Mutating a nanobody against a VapC toxin

The target is a type II toxin-antitoxin system VapC family toxin from Synechocystis.

Target sequence: MKLLFDTHIILWYLEGNTNLNRNLIPVIKNPQNKLHASMASLWEVSIKVGLGKLLLDRPFCELKENLKENDFKIIDITFSDTLCNESLPLHHRDPFDRILISQAISRSMTLVSQDSKFKQYPVKILEL

Starting nanobody, numbered sequentially rather than by an antibody scheme: EVQLVESGGGLVQAGGSLRLSCVASGITIGNNLLAWYRQPPGNERDWVATIGKHIINYADSVKGRFTVSRDNAKNTLYLQMNSLEPEDTATYYCWDSNNQIWGQGTLVTVSS

Predicted structure:
């Protein structure tokens, strides 16, 4: 499966946080699954760290290598993703969530999130 | 008052074709983000296809066999299903993500 992870799930996994649904661990470690993180998620993290609202276990500058060590591919935002976003229904305002939904739709990825708000969109959400 | 009504389901032999329709009333579907889902017997609803203003996408299981389209003059969403297989047996639902409205569903049964 092509999996796109939301920001909280990425951080919880990398830090061993107990908020992570433990049933996600065998999914992440399954080599048949292709793990993706959006540059939009990294951008969101950089904002929160810079504002002092998020403390990371490892410095932000190590996040790219930490993701690579855990077999995550970082994906960029393409123009096709932004086209999808332009017509995305306005069920909520968070621009980082909206671009994640848009990338999942435009690239036919399964979204990995514990947030039920994503069910308002025609995006496949990983069920555990 | 606002409705999506699916039609065109039925019994078809494997390798056959069906065209599903989803007629909207009380709303204009226009450029809305619309989708087809299907629910196989005893299973949850699965995403099939999405059509929006600038996007058309399909589940891997139907890619190349199914085509989603719309006719705004008739306020109607379509699903053309070709090369049907028994695993395509399900109740098919249309969904308008903008308005959060589901249709009532139309049953497709594919016999071997």
């Amino acid at each position: 499966m092509k999996l796109l992870f939301d920001t909280h799930i990425i951080l919880w996994y990398l830090e061993g946080n107990t908020n992570l649904n433990r049933n996600l661990i065998p999914v992440i470690k399954n080599p048949q699954n292709k793990l993706h993180a959006s540059m939009a998620s990294l951008w969101e993290v950089s904002i929160k760290v810079g504002l002092g609202k998020l403390l990371l276990d490892r410095p932000f500058c190590e996040l790219k290598e930490n993701l690579k060590e855990n077999d995550f591919k970082i994906i960029d935002i393409t123009f096709s993703d932004t086209l999808c976003n332009e017509s995305l229904p306005l069920h909520h305002r968070d621009p980082f969530d909206r671009i994640l939904i848009s990338q999942a739709i435009s690239r036919s990825m399964t979204l990995v999130s514990q947030d039920s708000k994503f069910k308002q969109y025609p995006v496949k959400i990983l069920e555990l | 008052e606002v409705q999506l009504v699916e039609s065109g389901g039925g019994l078809v032999q494997a390798g056959g074709s069906l065209r599903l329709s989803c007629v909207a009333s009380g709303i204009t579907i226009g450029n809305n983000l619309l989708a087809w889902y299907r629910q196989p017997p005893g299973n949850e609803r699965d995403w099939v296809a999405t059509i929006g203003k600038h996007i058309i996408n399909y589940a891997d299981s139907v890619k190349g066999r199914f085509t989603v389209s719309r006719d705004n003059a008739k306020n109607t969403l379509y699903l053309q299903m070709n090369s049907l297989e028994p695993e395509d047996t399900a109740t098919y639902y249309c969904w308008d993500s903008n308005n959060q409205i589901w249709g009532q569903g139309t049953l497709v049964t594919v016999s071997s």

Every structure and effect described here comes from computational prediction, not measurement.

Problem: Estimate whether Leu33Ile, in the binder's CDR1, improves, impairs or maintains binding.

Solution: It is predicted to impair binding severely, so the starting design remains the reference, the best design so far. Leu33 rests against target Pro89 and Pro122, whereas the isoleucine variant cannot be placed reliably. Branching next to the backbone may fit poorly against these rigid rings.

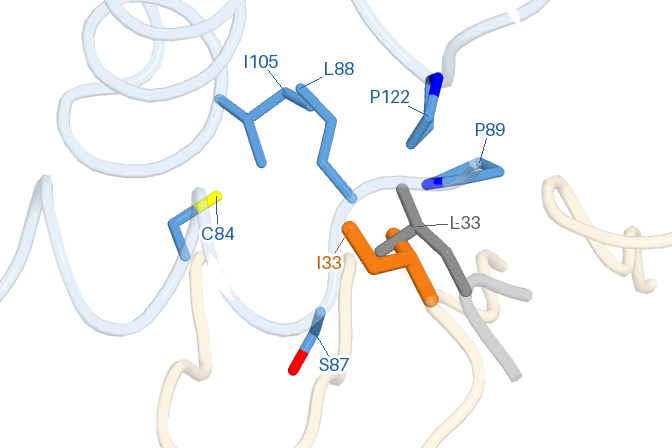
Leu33Ile, with the old side chain gray, the new one orange and target residues, including Pro89 and Pro122, blue. The close-ups each come from a single predicted structure, whose polar contacts are dashed; the discussion ignores those that don't recur across predictions.

Problem: Should Ser97Lys, in CDR3, be considered a gain-of-binding variant?

Solution: No, predicted binding falls sharply. Ser97 hydrogen-bonds through its backbone to target His91 and also bonds to the backbone of target Gln120. Lysine yields no trustworthy complex, perhaps because the site cannot accommodate a long, charged chain.

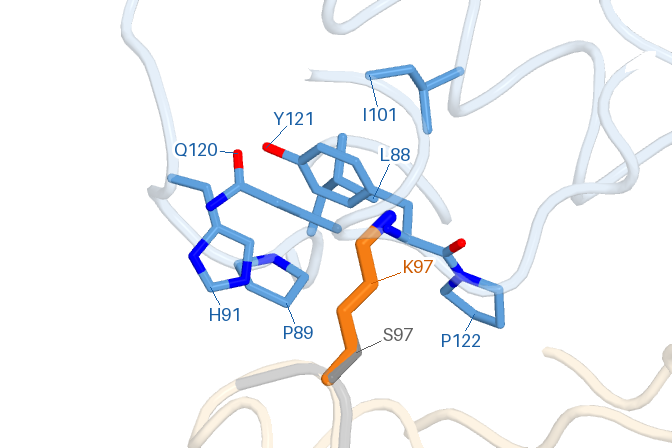
Ser97Lys overlaid on the reference pose, near target His91, Gln120 and Pro122.

Problem: Rank Asn57Ser, in CDR2, against the reference: which binds more strongly?

Solution: The variant is predicted to be stronger and becomes the reference. Asn57 hydrogen-bonds to target Ser108 and the backbones of Ile105 and Ser106; serine keeps only the Ile105 bond. Elsewhere, binder Ser97 loses its bond to Gln120, but the framework engages: Asp46 forms a salt bridge with target Lys124, while Trp47 lies against that lysine and bonds to the Pro122 backbone. The smaller residue may let the binder settle differently.

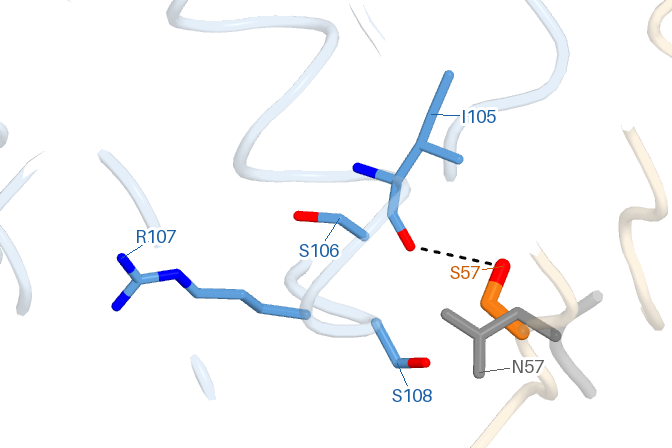
Asn57Ser beside target Ile105, Ser106 and Ser108.

Problem: Would you keep the CDR2 variant Thr50Ser or drop it?

Solution: Drop it; modelled binding suffers greatly. In the reference, Thr50 presses on target Pro122 and hydrogen-bonds to its backbone. Serine retains the hydroxyl yet gives no dependable pose, suggesting that threonine's methyl group supplies packing or orients the bond.

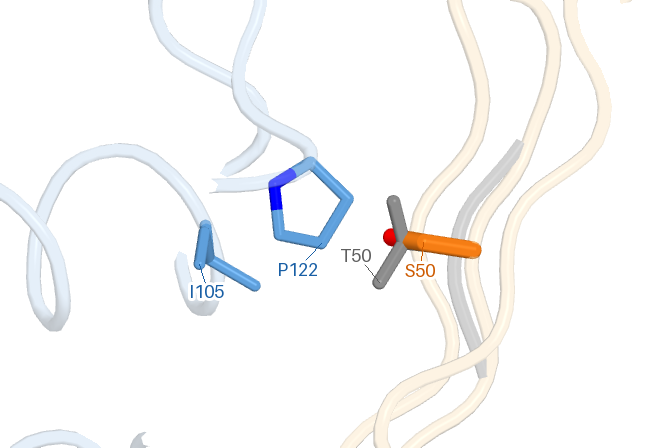
Thr50Ser overlaid on the reference pose, with target Ile105 and Pro122.

Problem: Can you tell whether Thr50Gln damages the interface?

Solution: Yes, binding is expected to suffer badly. Glutamine can also form hydrogen bonds, but the binder's placement becomes uncertain. With both a smaller and a longer polar residue failing, the fit against target Pro122 seems to depend on threonine's shape.

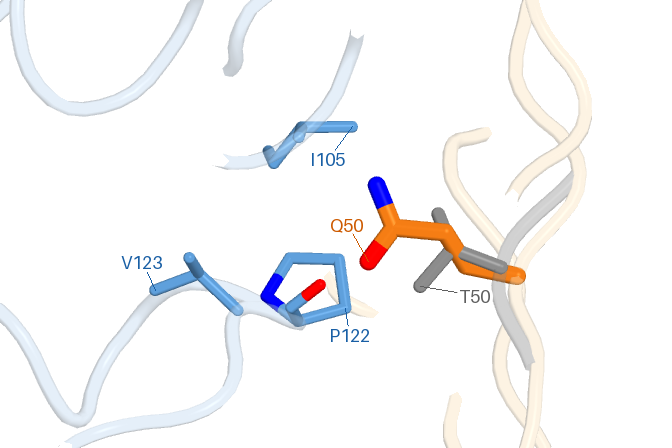
Thr50Gln superimposed on the reference pose, near target Ile105, Pro122 and Val123.

Problem: True or false: Lys53Tyr, in CDR2, would boost affinity.

Solution: False; predicted affinity goes down. Lys53 forms a salt bridge with target Glu86, while tyrosine only grazes neighbouring Ser87. The likely cost is a charge pair given up with little in return.

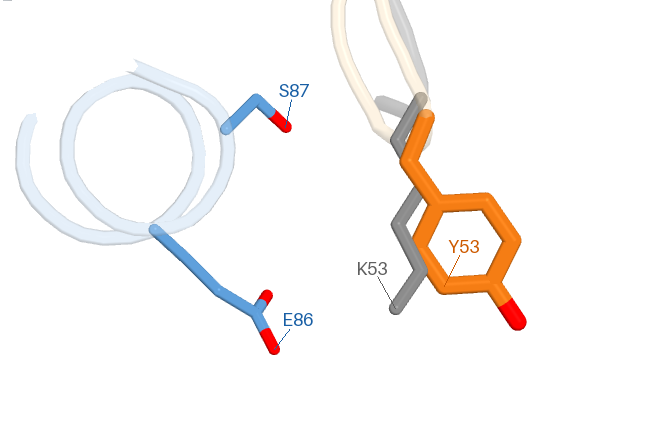
Lys53Tyr beside target Glu86 and Ser87.

Problem: Estimate whether Leu33Met improves, impairs or maintains binding.

Solution: It improves computed binding and joins Asn57Ser in the reference. Methionine keeps the contacts with target Pro89 and Pro122 and adds Leu88. Its flexible, unbranched chain probably follows this nonpolar surface better than either leucine or isoleucine.

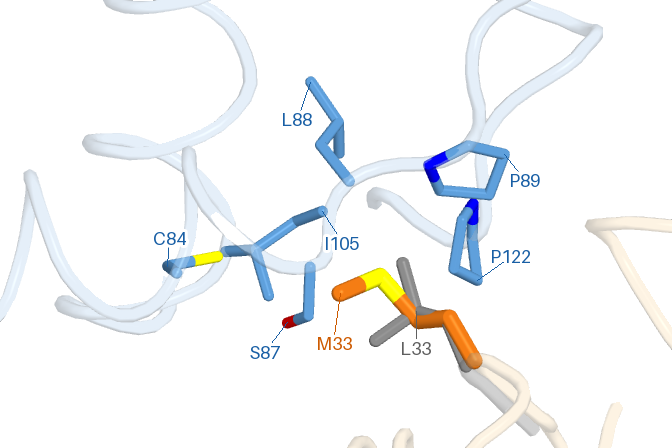
Leu33Met among target Leu88, Pro89 and Pro122.

Problem: Does Ser97Gly count as a gain-of-binding variant?

Solution: No, a large loss is predicted. In this reference Ser97 also leans on target Pro122. Glycine preserves the backbone bond to His91 but gives up that packing, and binder Gln100 loses its bond to the target Gln120 backbone. Glycine's flexibility may also loosen CDR3.

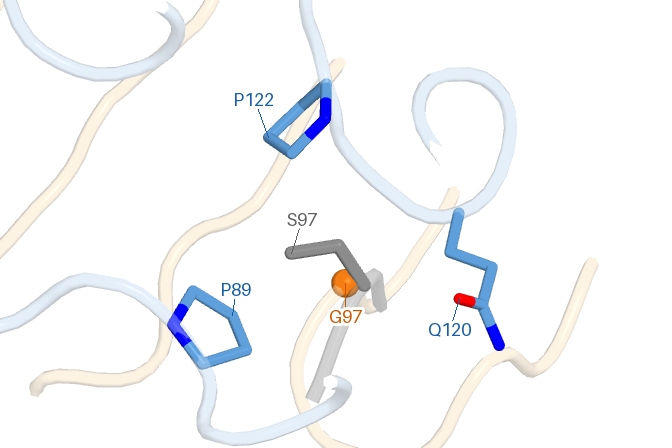
Ser97Gly with target Pro89, Gln120 and Pro122.

Problem: Rank Ala35Pro + Tyr58Ile, in CDR1 and CDR2, against the reference: which binds more strongly?

Solution: The reference, by a wide predicted margin. Pro35 sits against target Pro122, which alanine only brushes, and Ile58 retains the backbone bond to target Ser108. Binder Met33 and Ser57 gain packing with Ile105, and binder Trp47 with Val123. However, Met33 leaves target Pro89, binder Lys53 loses its salt bridge, and binder Gln100 stops packing against His91. Proline may distort the backbone, but neither mutation is tested alone.

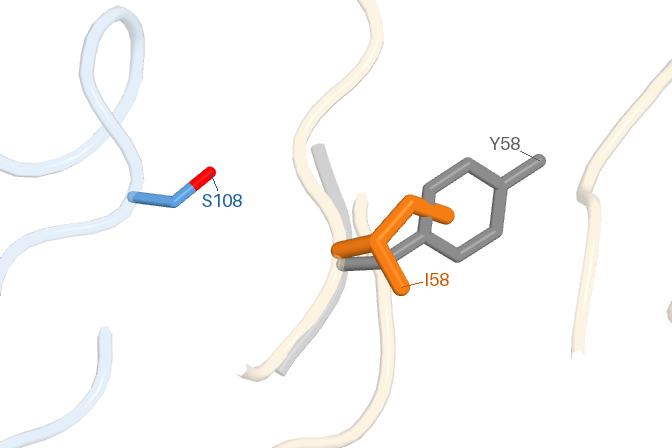
Tyr58Ile beside target Ser108.

Problem: Would you keep or drop His54Tyr + Tyr58Met, both in CDR2?

Solution: Either way; modelled binding hardly shifts, and the reference stays. Tyr54 covers target Leu83 as histidine does, and Met58 keeps the backbone bond to Ser108. Binder Ile55 moves from target Ser106 to Cys84, while binder Ser57 adds packing with Ile105 and a bond to Ser108, without evident benefit.

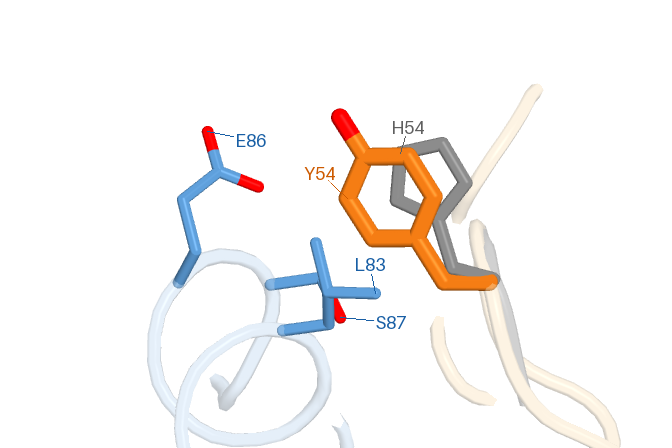
His54Tyr near target Leu83, Glu86 and Ser87.

Problem: Does Ser97Asp damage the interface?

Solution: Yes, predicted binding suffers heavily. Serine's contacts with target His91 and Pro122 give way to an unreliable pose. Aspartate is fairly short, but burying its charge beside a proline ring and backbone carbonyls is probably costly.

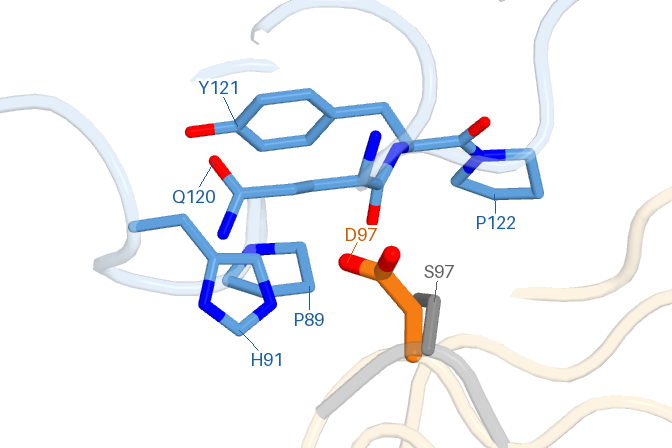
Ser97Asp laid over the reference pose, with target His91, Gln120 and Pro122.

Problem: True or false: Ser97Phe would raise affinity.

Solution: False; computed affinity drops steeply. An aromatic ring might in principle extend serine's packing against target Pro122, but no convincing complex emerges. Together with lysine, glycine and aspartate, this suggests a site suited to a small, uncharged side chain.

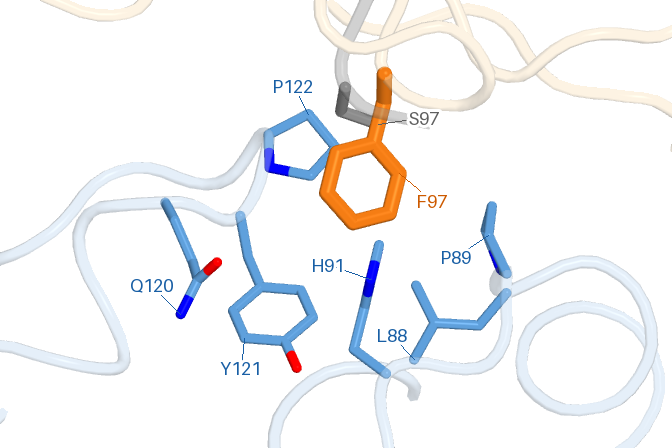
Ser97Phe among target Pro89, His91, Tyr121 and Pro122.

Problem: Estimate whether Lys53Arg improves, impairs or maintains binding.

Solution: It is expected to maintain binding, and the reference keeps lysine. Arginine forms the same salt bridge with target Glu86, so either positive residue appears to serve.

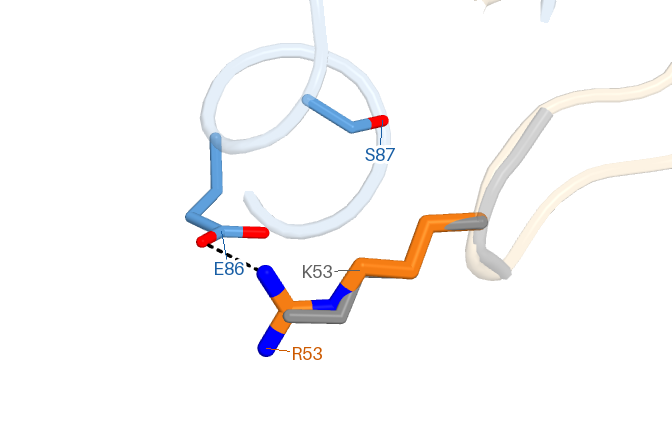
Lys53Arg next to target Glu86 and Ser87.

Problem: Should Tyr58Phe + Asn98Tyr, in CDR2 and CDR3, be considered a gain-of-binding variant?

Solution: No, it loses predicted binding. Tyr98 meets target Pro89 as asparagine does, but Phe58 trades the backbone bond to target Ser108 for a glancing contact, and binder Lys53 separates from Glu86. Either loss could contribute, and neither mutation can be singled out.

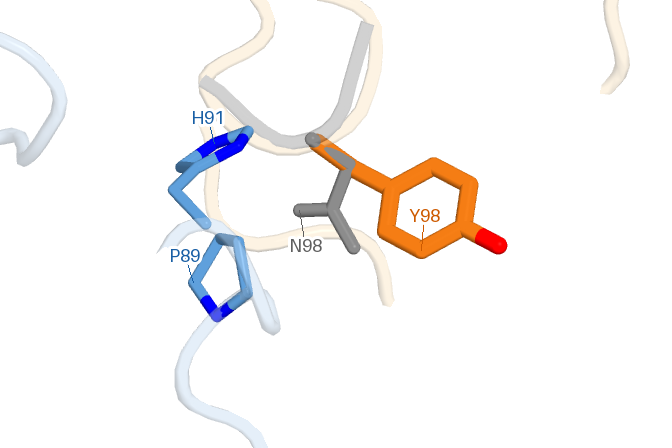
Asn98Tyr near target Pro89 and His91.

Problem: Rank Gly52Ala + Ile55Val, both in CDR2, against the reference: which binds more strongly?

Solution: The variant is modelled as stronger, and both mutations enter the reference. Gly52 has no lasting contact, whereas alanine lightly touches target Ser87. Position 55 switches from target Ser106 to Cys84, and binder Met33 now also reaches Ser87 and Ile105. This broader packing may outweigh the accompanying loss of the salt bridge between binder Lys53 and target Glu86, although each mutation's share is unknown.

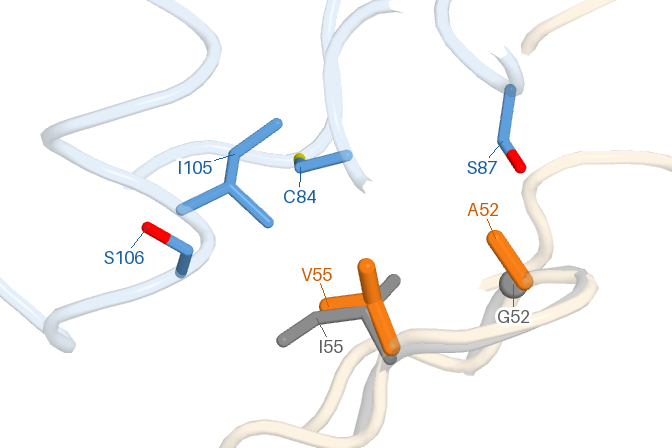
Gly52Ala + Ile55Val with target Cys84, Ser87, Ile105 and Ser106.

Problem: Would you keep or drop His54Tyr + Ile56Thr, in CDR2?

Solution: Either way; predicted binding is about level, and the pair is not carried forward. Both rings at position 54 rest on target Leu83, and neither residue at 56 contacts the target consistently, which probably explains the tolerance.

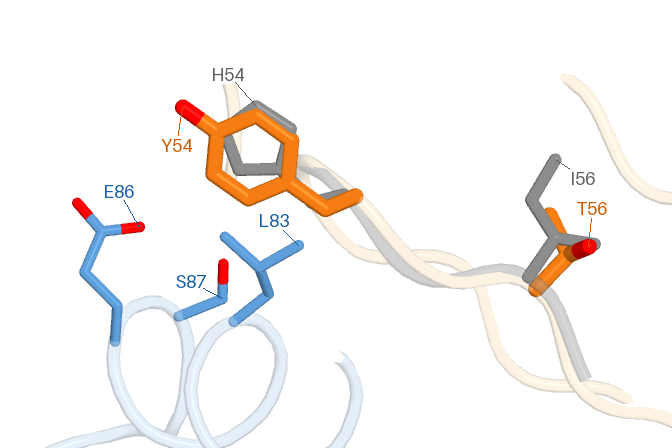
His54Tyr + Ile56Thr with target Leu83, Glu86 and Ser87.

Problem: Can you tell whether Gln100Leu, in CDR3, damages the interface?

Solution: No damage is predicted; binding holds, and the reference keeps glutamine. Leucine gives up hydrogen bonds to target His91 and the Gln120 backbone but still lies against both residues. Packing may matter more here than polarity.

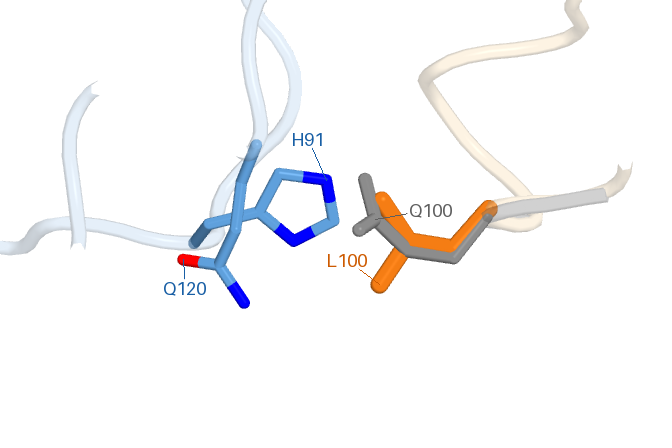
Gln100Leu beside target His91 and Gln120.

The best design overall carries Leu33Met + Gly52Ala + Ile55Val + Asn57Ser. It is predicted to bind far better than the start, with a confidently modelled interface.

Final sequence: EVQLVESGGGLVQAGGSLRLSCVASGITIGNNMLAWYRQPPGNERDWVATIAKHVISYADSVKGRFTVSRDNAKNTLYLQMNSLEPEDTATYYCWDSNNQIWGQGTLVTVSS

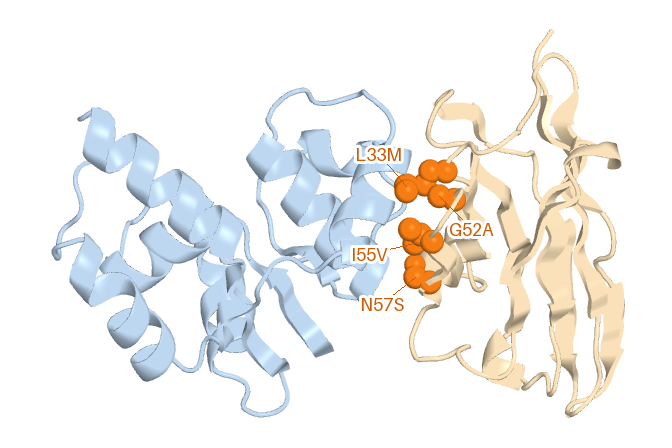
The final complex, with the target pale blue, the binder pale orange and the mutated side chains as orange spheres.

The predictions favor a binder that fits closely around target Pro89 and Pro122. At binder position 33 they prefer flexible, nonpolar methionine, at 50 threonine, and at 97 serine. Binder Ala35, Trp95 and Asn98 complete this patch, with framework Asp46 and Trp47 engaging nearby target Lys124, though none of these is tested individually.

In CDR2 they favor a small serine at 57, facing target Ile105, and Ala52 with Val55 near target Ser87 and Cys84. Binder position 54 accepts histidine or tyrosine, and 100 glutamine or leucine. Lysine or arginine suits 53, although its salt bridge is absent from the final design.

The predictions discourage isoleucine at 33, shrinking or lengthening Thr50, tyrosine at 53, and glycine, bulk or charge at 97, as well as the pairs Ala35Pro + Tyr58Ile and Tyr58Phe + Asn98Tyr. Overall, they appear to reward side chains of matching shape more than extra polar contacts.